Mutations in a minibinder against an IrrE N-terminal-like domain-containing protein

The starting design is an 81-residue minibinder that lays three helices and a loop against the IrrE N-terminal-like domain-containing protein of Acetoanaerobium noterae. All structures and binding changes described here are computed predictions, not measurements.

Target sequence: MKNRLLNSLLSGHLSFFDILGAYDIKLAVVNHLNQNILGMVYKTKRQNYVIVLNGNVNYETQCSVFMHEIYHIEHHLPEIGYFIGIDMQHTPMEKSADLNYA

Starting binder sequence: SGKFSKEMKEYDKNVEKPLLAGDNGKKALSLLVEAMELFDEKQEKLKKISSSDEKEIEKVNKKYDKLIMKRLEEADEILSQ

Here is the predicted structure of the unmutated complex.
């Protein structure tokens, strides 16, 4: 795993706020989403990014999903320009240990 | 990491968020949420379809992908203004 931005964040070289500024990310946390929905990232026509996270999952999961969305930004979004994360295993909404940056 | 989680929590509570501000921001966020909910609904429907029923799977995909992209494109138009 050679994700320079994520590694810098984890090592403390970049703050969460630095990342938002670097990619011009607009972030919202929404509390009425179905608990299977983890989050979304998409790239706007203005070349900035929107991330929506599900506030109904625990904070560790929200952090993991955010980092996963940054991975998508660094390694290209899908061809259609967005990604929506769903827990396809019907696991409890607080099952954050299965998320990774692969 | 506790520092990262703490900063994200602080952002959520204290930083003005363009997606939540004004009628256009709220409208755009509502469209994004609708797209996310449609995607979840799509996945729930696909779970109930036999993996060998390729025709029904394609029908569900085409229906929901159109509905999702409509919302994402409309939200993008609002946010790009």
């Amino acid at each position: 795993m050679k994700n320079r931005l994520l590694n810098s964040l984890l090592s403390g070289h970049l703050s969460f706020f630095d990342i938002l500024g670097a990619y011009d990310i607009k972030l919202a946390v929404v509390n009425h989403l179905n608990q299977n929905i983890l989050g979304m990232v998409y790239k706007t026509k203005r070349q900035n990014y929107v991330i929506v996270l599900n506030g109904n999952v625990n904070y560790e999961t929200q952090c993991s999903v955010f980092m996963h969305e940054i991975y998508h930004i660094e390694h290209h979004l899908p061809e259609i320009g967005y990604f929506i994360g769903i827990d396809m295993q019907h696991t409890p909404m607080e099952k954050s240990a299965d998320l990774n940056y692969a | 990491s506790g520092k990262f989680s703490k900063e994200m929590k602080e952002y959520d509570k204290n930083v003005e968020k363009p997606l939540l501000a004004g009628d256009n921001g709220k409208k755009a966020l509502s469209l994004l949420v609708e797209a996310m909910e449609l995607f979840d609904e799509k996945q729930e429907k696909l779970k109930k379809i036999s993996s060998s029923d390729e025709k029904e799977i394609e029908k569900v995909n085409k229906k929901y992908d159109k509905l999702i992209m409509k919302r994402l494109e409309e939200a993008d138009e609002i946010l790009s203004q």

Residues belong to the binder unless assigned to the target. Helix 1 sets Phe4, Met8 and Tyr11 on a hydrophobic patch around target Phe16, and the loop follows the target strand that begins at Lys26. Helix 2 covers target Val30, Met40 and Val52, while helix 3 brings Asp76 to target Tyr42, Thr44 and Lys45. Each design is made from the current lead, initially this one.

Design 1, with Tyr11→Leu, Lys17→Tyr, Asp76→Ser and Ser80→Arg, appears in prediction to impair binding greatly. No reliable pose emerges. Tyr11 and Asp76 originally hydrogen-bond to the target backbone at Leu27 and Lys45, so shortening both may remove two anchors.

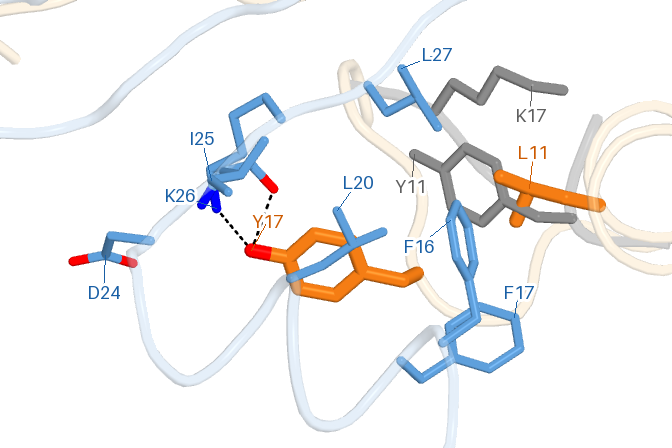
Tyr11→Leu and Lys17→Tyr near target Phe16, Phe17 and Leu27, with old side chains gray, new ones orange and target residues blue. Here and below, any dashes link polar atoms that lie close in one sampled model; the description keeps to bonds found in a majority of the models.

After Lys3→Leu and Asp12→Val in design 2, the predicted affinity is higher. Leu3 rests on target Ser15, where lysine had no steady contact, and Val12 keeps target Val29 while adding target Tyr59. Valine plausibly suits these largely nonpolar neighbors better than a carboxylate, though either mutation could be responsible. Glu7 also gains a hydrogen bond to target Ser15. This becomes the current lead.

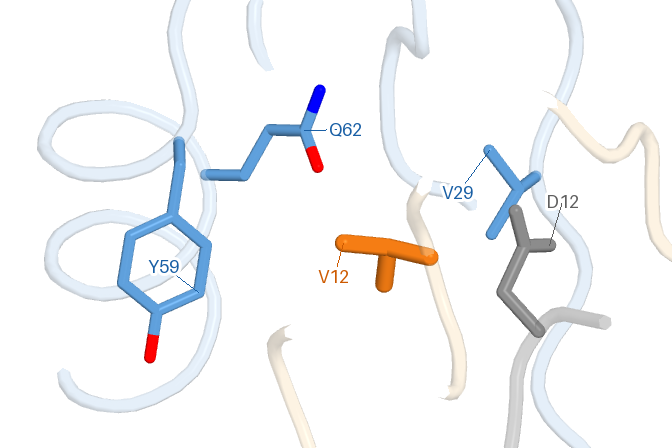
Asp12→Val beside target Val29, Tyr59 and Gln62.

Design 3, carrying Ser5→Val, Glu7→Leu, Ala35→Phe and Phe39→Ala, is expected to bind much less strongly. Its placement is uncertain. Leucine cannot reproduce the side-chain hydrogen bonds of Glu7 to target Ser15 and Phe16, and alanine probably cannot cover target Ile86 and Met88 as Phe39 does.

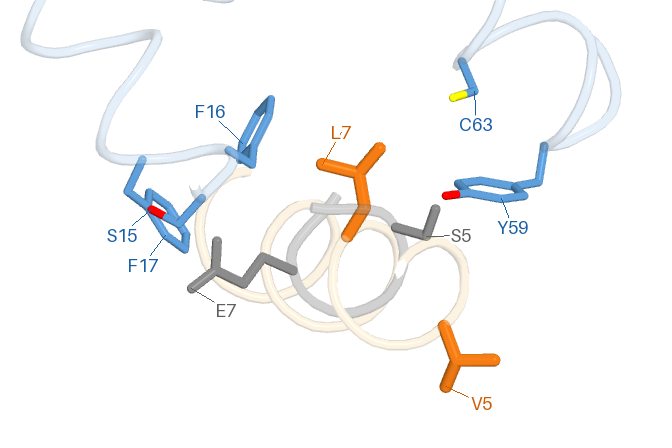
Glu7→Leu and Ser5→Val, overlaid on the earlier pose, near target Ser15, Phe16 and Tyr59.

With Tyr11→Asp, Leu19→Met, Leu29→Met and Ala35→Asn, the modelled engagement of design 4 fades sharply. The complex is too uncertain to interpret, but a charge replacing the ring that lies against target Phe16, Phe17 and Leu27 is a plausible cause.

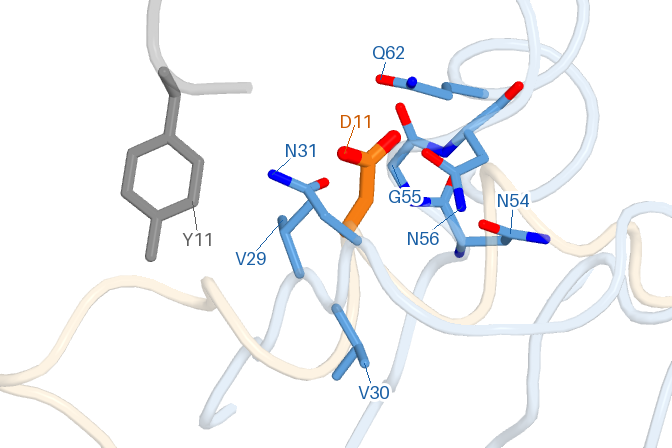
Tyr11→Asp, overlaid on the earlier pose, with target Val29, Val30 and Asn31.

In design 5, Met8→Tyr with Ser80→Asp is predicted to be an affinity-reducing change. Tyr8 hydrogen-bonds to target Gln62 and reaches target Leu53, but gives up methionine's contacts with target Cys63 and Phe66. Asp80 trades a backbone hydrogen bond to target Arg46 for a salt bridge. The new polar bonds apparently do not offset the lost packing, some of it in the loop.

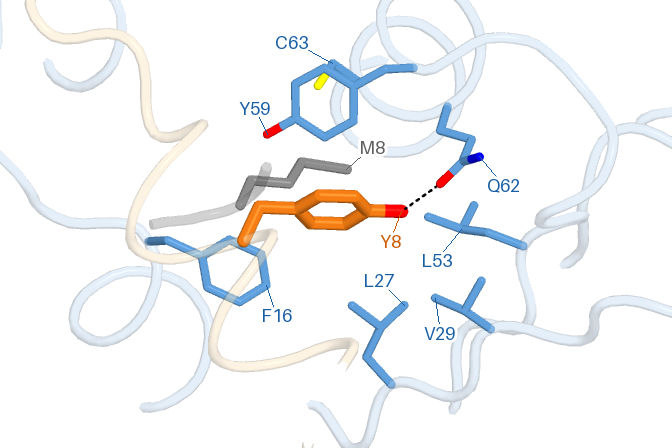
Met8→Tyr among target Phe16, Leu53, Tyr59 and Gln62.

Modeling suggests that, upon Met8→Thr, Val15→Tyr, Lys17→Met and Leu72→Lys, design 6 loses much of its affinity. Of methionine's partners, Thr8 keeps only target Phe16, perhaps because it is too short to span the patch. The binder shifts, and residue 17 loses its backbone pairing with target Val29.

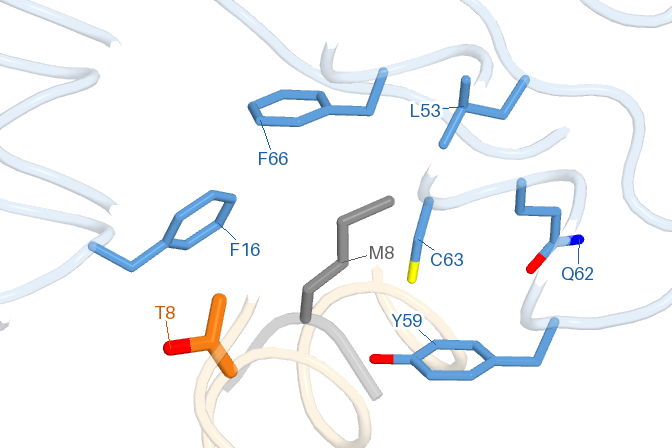
Met8→Thr near target Phe16, Cys63 and Phe66.

Design 7, with Leu3→Lys, Lys17→Leu, Phe39→His and Glu44→Gln, appears to impair modelled binding. Lys3 only grazes target Ser15, and Leu17 loses the backbone bond to target Val29. His39 bonds to the backbone of target Ile84 but leaves target Ile86 and Met88, which may prefer a less polar ring. Residue 44 stays peripheral.

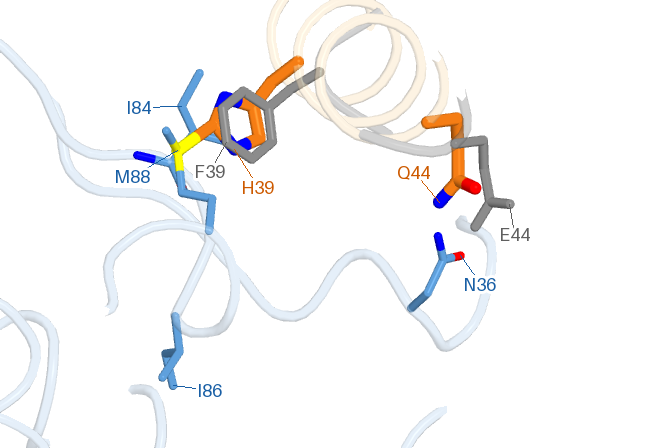
Phe39→His and Glu44→Gln with target Asn36, Ile84, Ile86 and Met88.

After Ser1→Asn, Met8→Gln, Glu16→Phe and Asp40→Asn in design 8, the computed affinity is far lower. In a shifted pose, Gln8 touches only target Phe16 and Phe17, suggesting that an amide suits methionine's hydrophobic site poorly. The hydrogen bonds from Glu16 to target Asn31 and from Asp40 to target Asn34 also disappear.

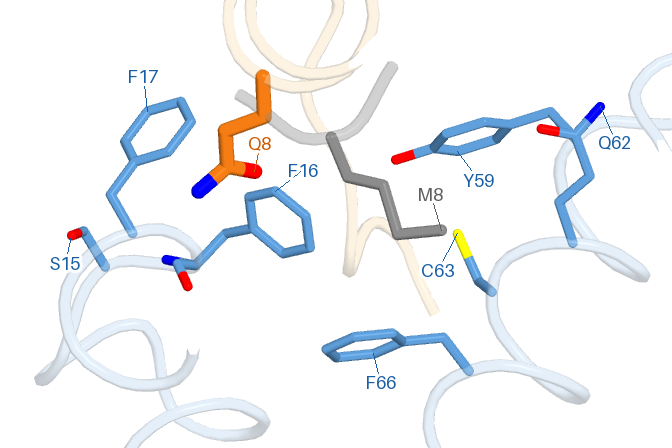
Met8→Gln near target Phe16, Phe17 and Phe66.

Design 9, carrying Leu29→Ile, Val33→Thr, Asp40→Lys and Leu79→Lys, is predicted to bind less strongly. Leu29 covers target Ala28, Val30 and Val52, whereas Ile29 merely brushes target Val30. Thr33 also loosens, and Lys40 loses the bond to target Asn34. Altered shape and added polarity may together unseat helix 2, and the pose does move.

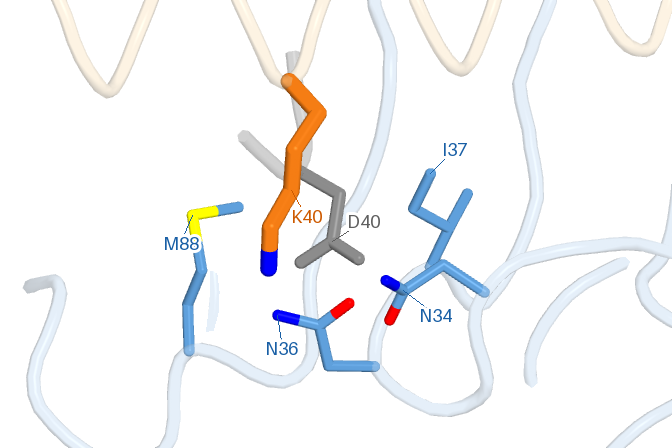
Asp40→Lys beside target Asn34, Asn36 and Ile37.

With Met8→Tyr and Leu32→Phe, the predicted engagement of design 10 remains about steady. Tyr8 again exchanges target Cys63 and Phe66 for target Leu53 and a bond to target Gln62. Phe32 keeps leucine's contact with target Met40 and adds target Tyr42 and Val50. Gains and losses may cancel, and neither mutation is carried forward from this design.

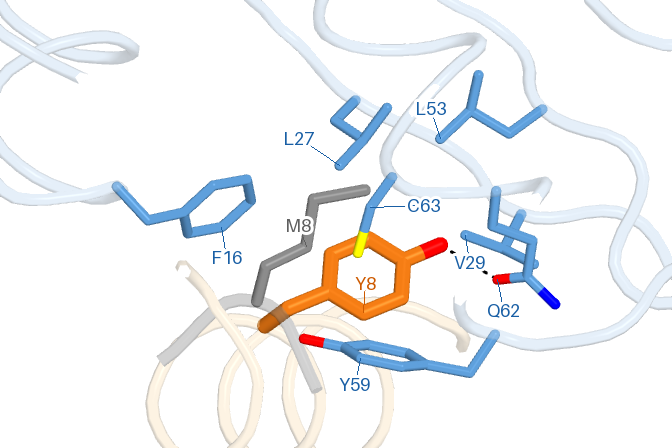
Met8→Tyr with target Phe16, Leu53 and Gln62.

In design 11, the set Phe4→Tyr, Phe39→Tyr, Met69→Gln and Asp76→Thr is computed to be strongly affinity-reducing. No dependable pose is found. Phe4 normally nestles among target Leu9, Phe16, Phe66 and Met67, where a hydroxyl could be costly to bury, although the other mutations also alter interface residues.

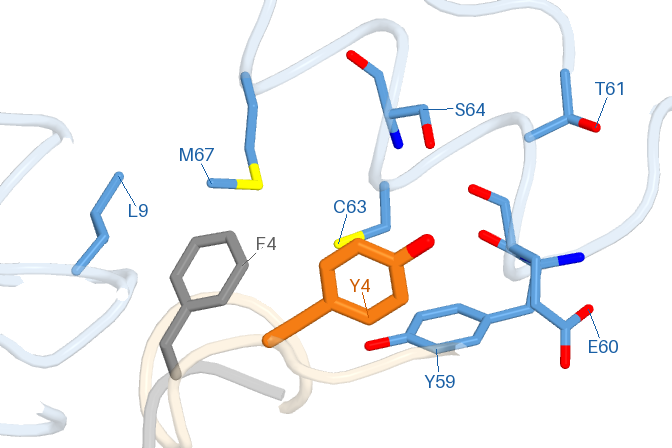
Phe4→Tyr, overlaid on the earlier pose, near target Leu9, Cys63 and Met67.

Modeling suggests that, upon Leu3→Met, Leu72→Gly, Asp76→Glu and Leu79→Arg, design 12 suffers a large loss of affinity. The binder cannot be placed with confidence. Glycine may destabilize helix 3, and the longer glutamate may miss the hydrogen bonds that Asp76 makes to target Tyr42 and Lys45.

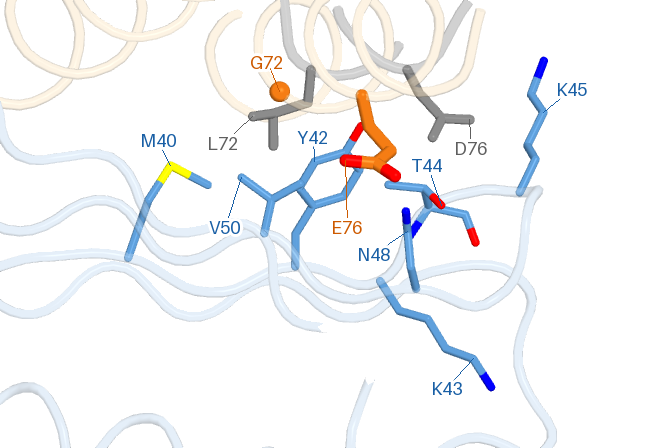
Asp76→Glu and Leu72→Gly, overlaid on the earlier pose, near target Met40, Tyr42 and Lys45.

Design 13, with Glu16→Gly and Ser80→Asp, appears to impair predicted binding severely. Gly16 gives up target Val30 and Asn31, while Asp80 forms salt bridges with target Lys26 and Arg46 in a shifted pose. As in design 5, the added charge pairing brings no net benefit, and here it may draw the binder out of position.

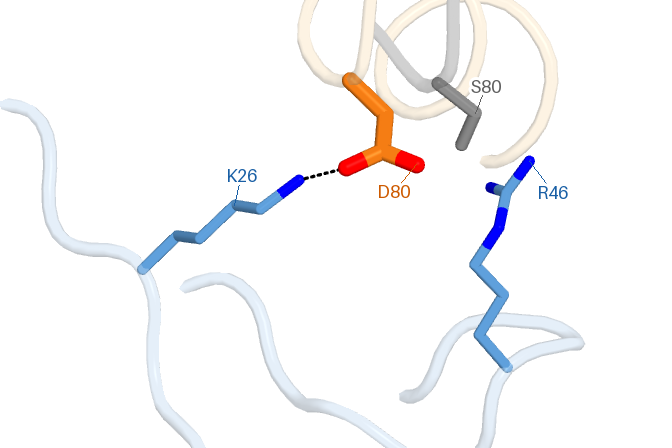
Ser80→Asp with target Lys26 and Arg46, the old binder overlaid on the new pose.

After Asp76→Ser and Leu79→Asp in design 14, the expected affinity is much lower. Ser76 still touches target Tyr42 but lacks aspartate's hydrogen bonds, and Asp79 loses leucine's light contact with the target. This supports an anchoring role for Asp76 without isolating it.

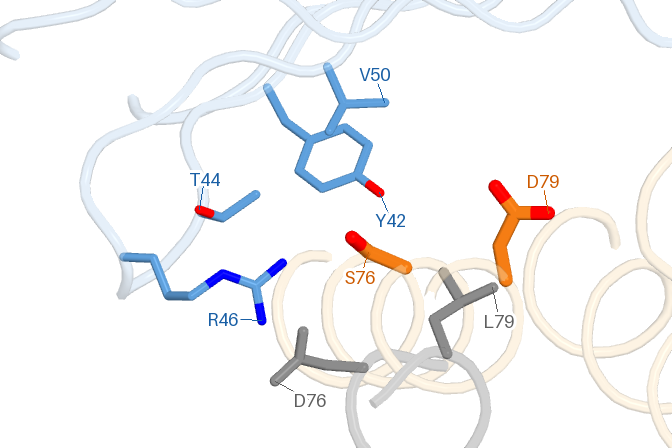
Asp76→Ser and Leu79→Asp near target Tyr42, Thr44 and Arg46, the old binder overlaid on the new pose.

Design 15, carrying Phe4→Leu and Val33→Leu, is predicted to bind far less strongly. Leu4 keeps all of phenylalanine's partners, so contacts alone reveal no cost there. Leu33 moves from target Val30 and Leu33 to target His32 as the pose shifts. Poorer filling at position 4 or crowding at position 33 could be responsible.

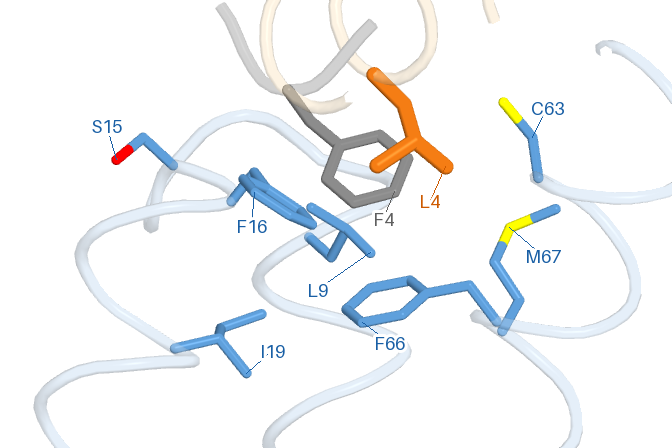
Phe4→Leu among target Leu9, Phe16, Phe66 and Met67.

With Lys17→Arg, Leu20→Tyr, Leu32→Phe and Glu44→Gln, the modelled engagement of design 16 intensifies. Arg17 preserves the backbone pairing with target Val29, Tyr20 lies on target Lys26 as leucine did, and Gln44 stays marginal. Phe32 extends from target Met40 to target Tyr42 and Val50. This wider hydrophobic coverage may contribute, but design 10 contained it without a net gain, so it cannot take sole credit. Design 16 becomes the current lead.

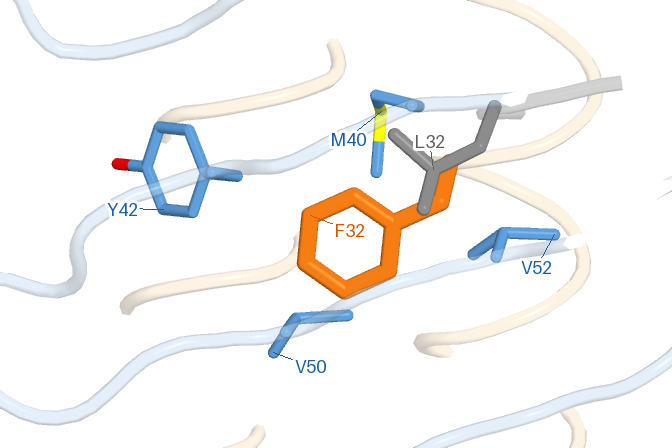
Leu32→Phe against target Met40, Tyr42, Val50 and Val52.

In design 17, the set Phe4→Val, Leu29→Trp, Met36→Trp and Asp76→Tyr is predicted to be strongly affinity-reducing. Val4 touches only target Cys63. Both tryptophans lose target Val52, Trp36 also leaves target Gly39 and Met40, and Tyr76 bonds to target Asn48 instead of target Tyr42 and Lys45. The displaced pose suggests too little bulk on helix 1 and too much on helix 2.

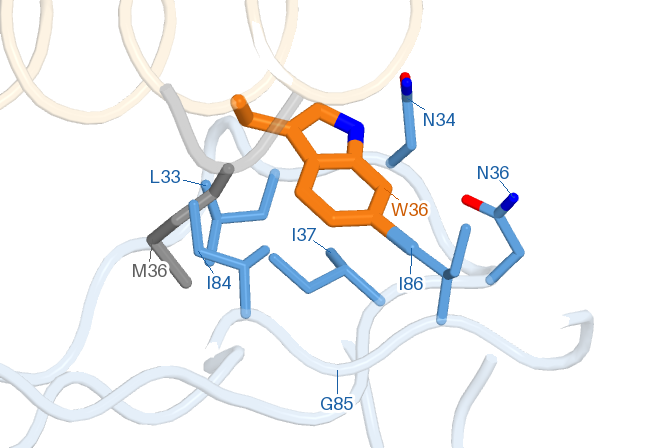
Met36→Trp near target Ile37, Ile84 and Ile86.

Modeling suggests that, upon Met8→Tyr and Glu16→Gly, design 18 roughly retains its affinity. The pose shifts, Tyr8 leaves target Phe16 for target Val29 and a bond to target Gln62, and the loop loses its hydrogen bonds to target Val29 and Asn31. The contacts do not explain this tolerance. The result casts suspicion on Asp80 in designs 5 and 13, although those came from a different lead. The current lead is unchanged.

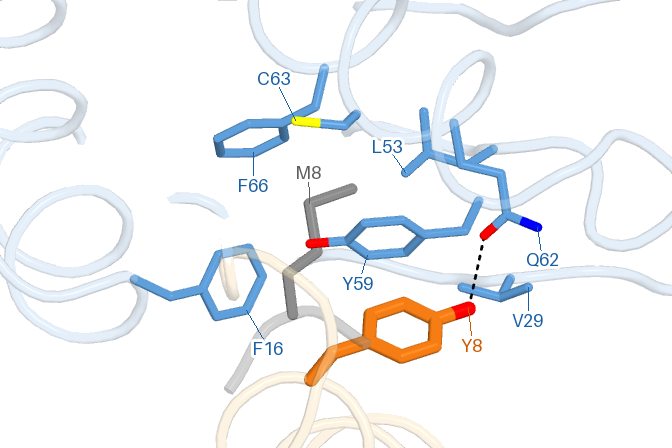
Met8→Tyr near target Phe16, Val29 and Gln62.

The best design overall is design 16, which carries Lys3→Leu, Asp12→Val, Lys17→Arg, Leu20→Tyr, Leu32→Phe and Glu44→Gln. It is predicted to bind better than the starting design, with a confidently modelled interface.

Final binder sequence: SGLFSKEMKEYVKNVERPLYAGDNGKKALSLFVEAMELFDEKQQKLKKISSSDEKEIEKVNKKYDKLIMKRLEEADEILSQ

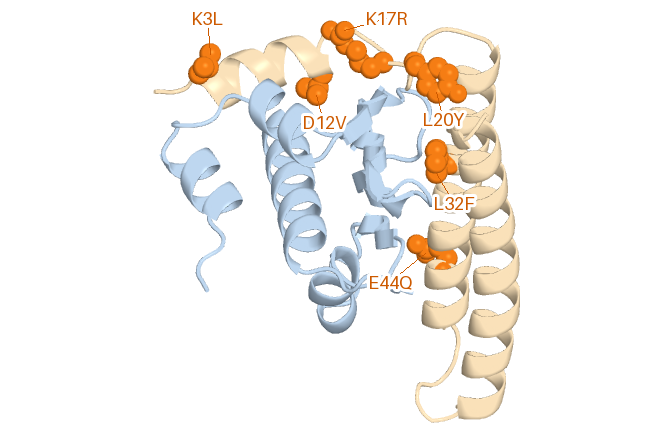
The final complex, with the target pale blue, the binder pale orange and side chains that differ from the start as orange spheres.

The predictions favor closely fitted hydrophobic side chains framed by hydrogen bonds, though every preference is inferred from combined mutations. Around target Phe16, they favor Phe4, Tyr11 and the hydrogen-bonding Glu7, with methionine at position 8, where tyrosine is sometimes tolerated. Nonpolar Leu3 and Val12 suit the edges of this patch. Lysine or arginine at position 17 keeps the loop paired with target Val29. The target's strands are best covered by the medium-sized Leu29, Val33 and Met36 and the aromatic Phe32 and Phe39, with Asp76 bonding to target Tyr42 and Lys45. The predictions disfavor smaller or more polar residues at positions 4, 11 and 39, threonine or glutamine at 8, tryptophans at 29 and 36, replacement of Asp76, and aspartate at 80 despite its salt bridges.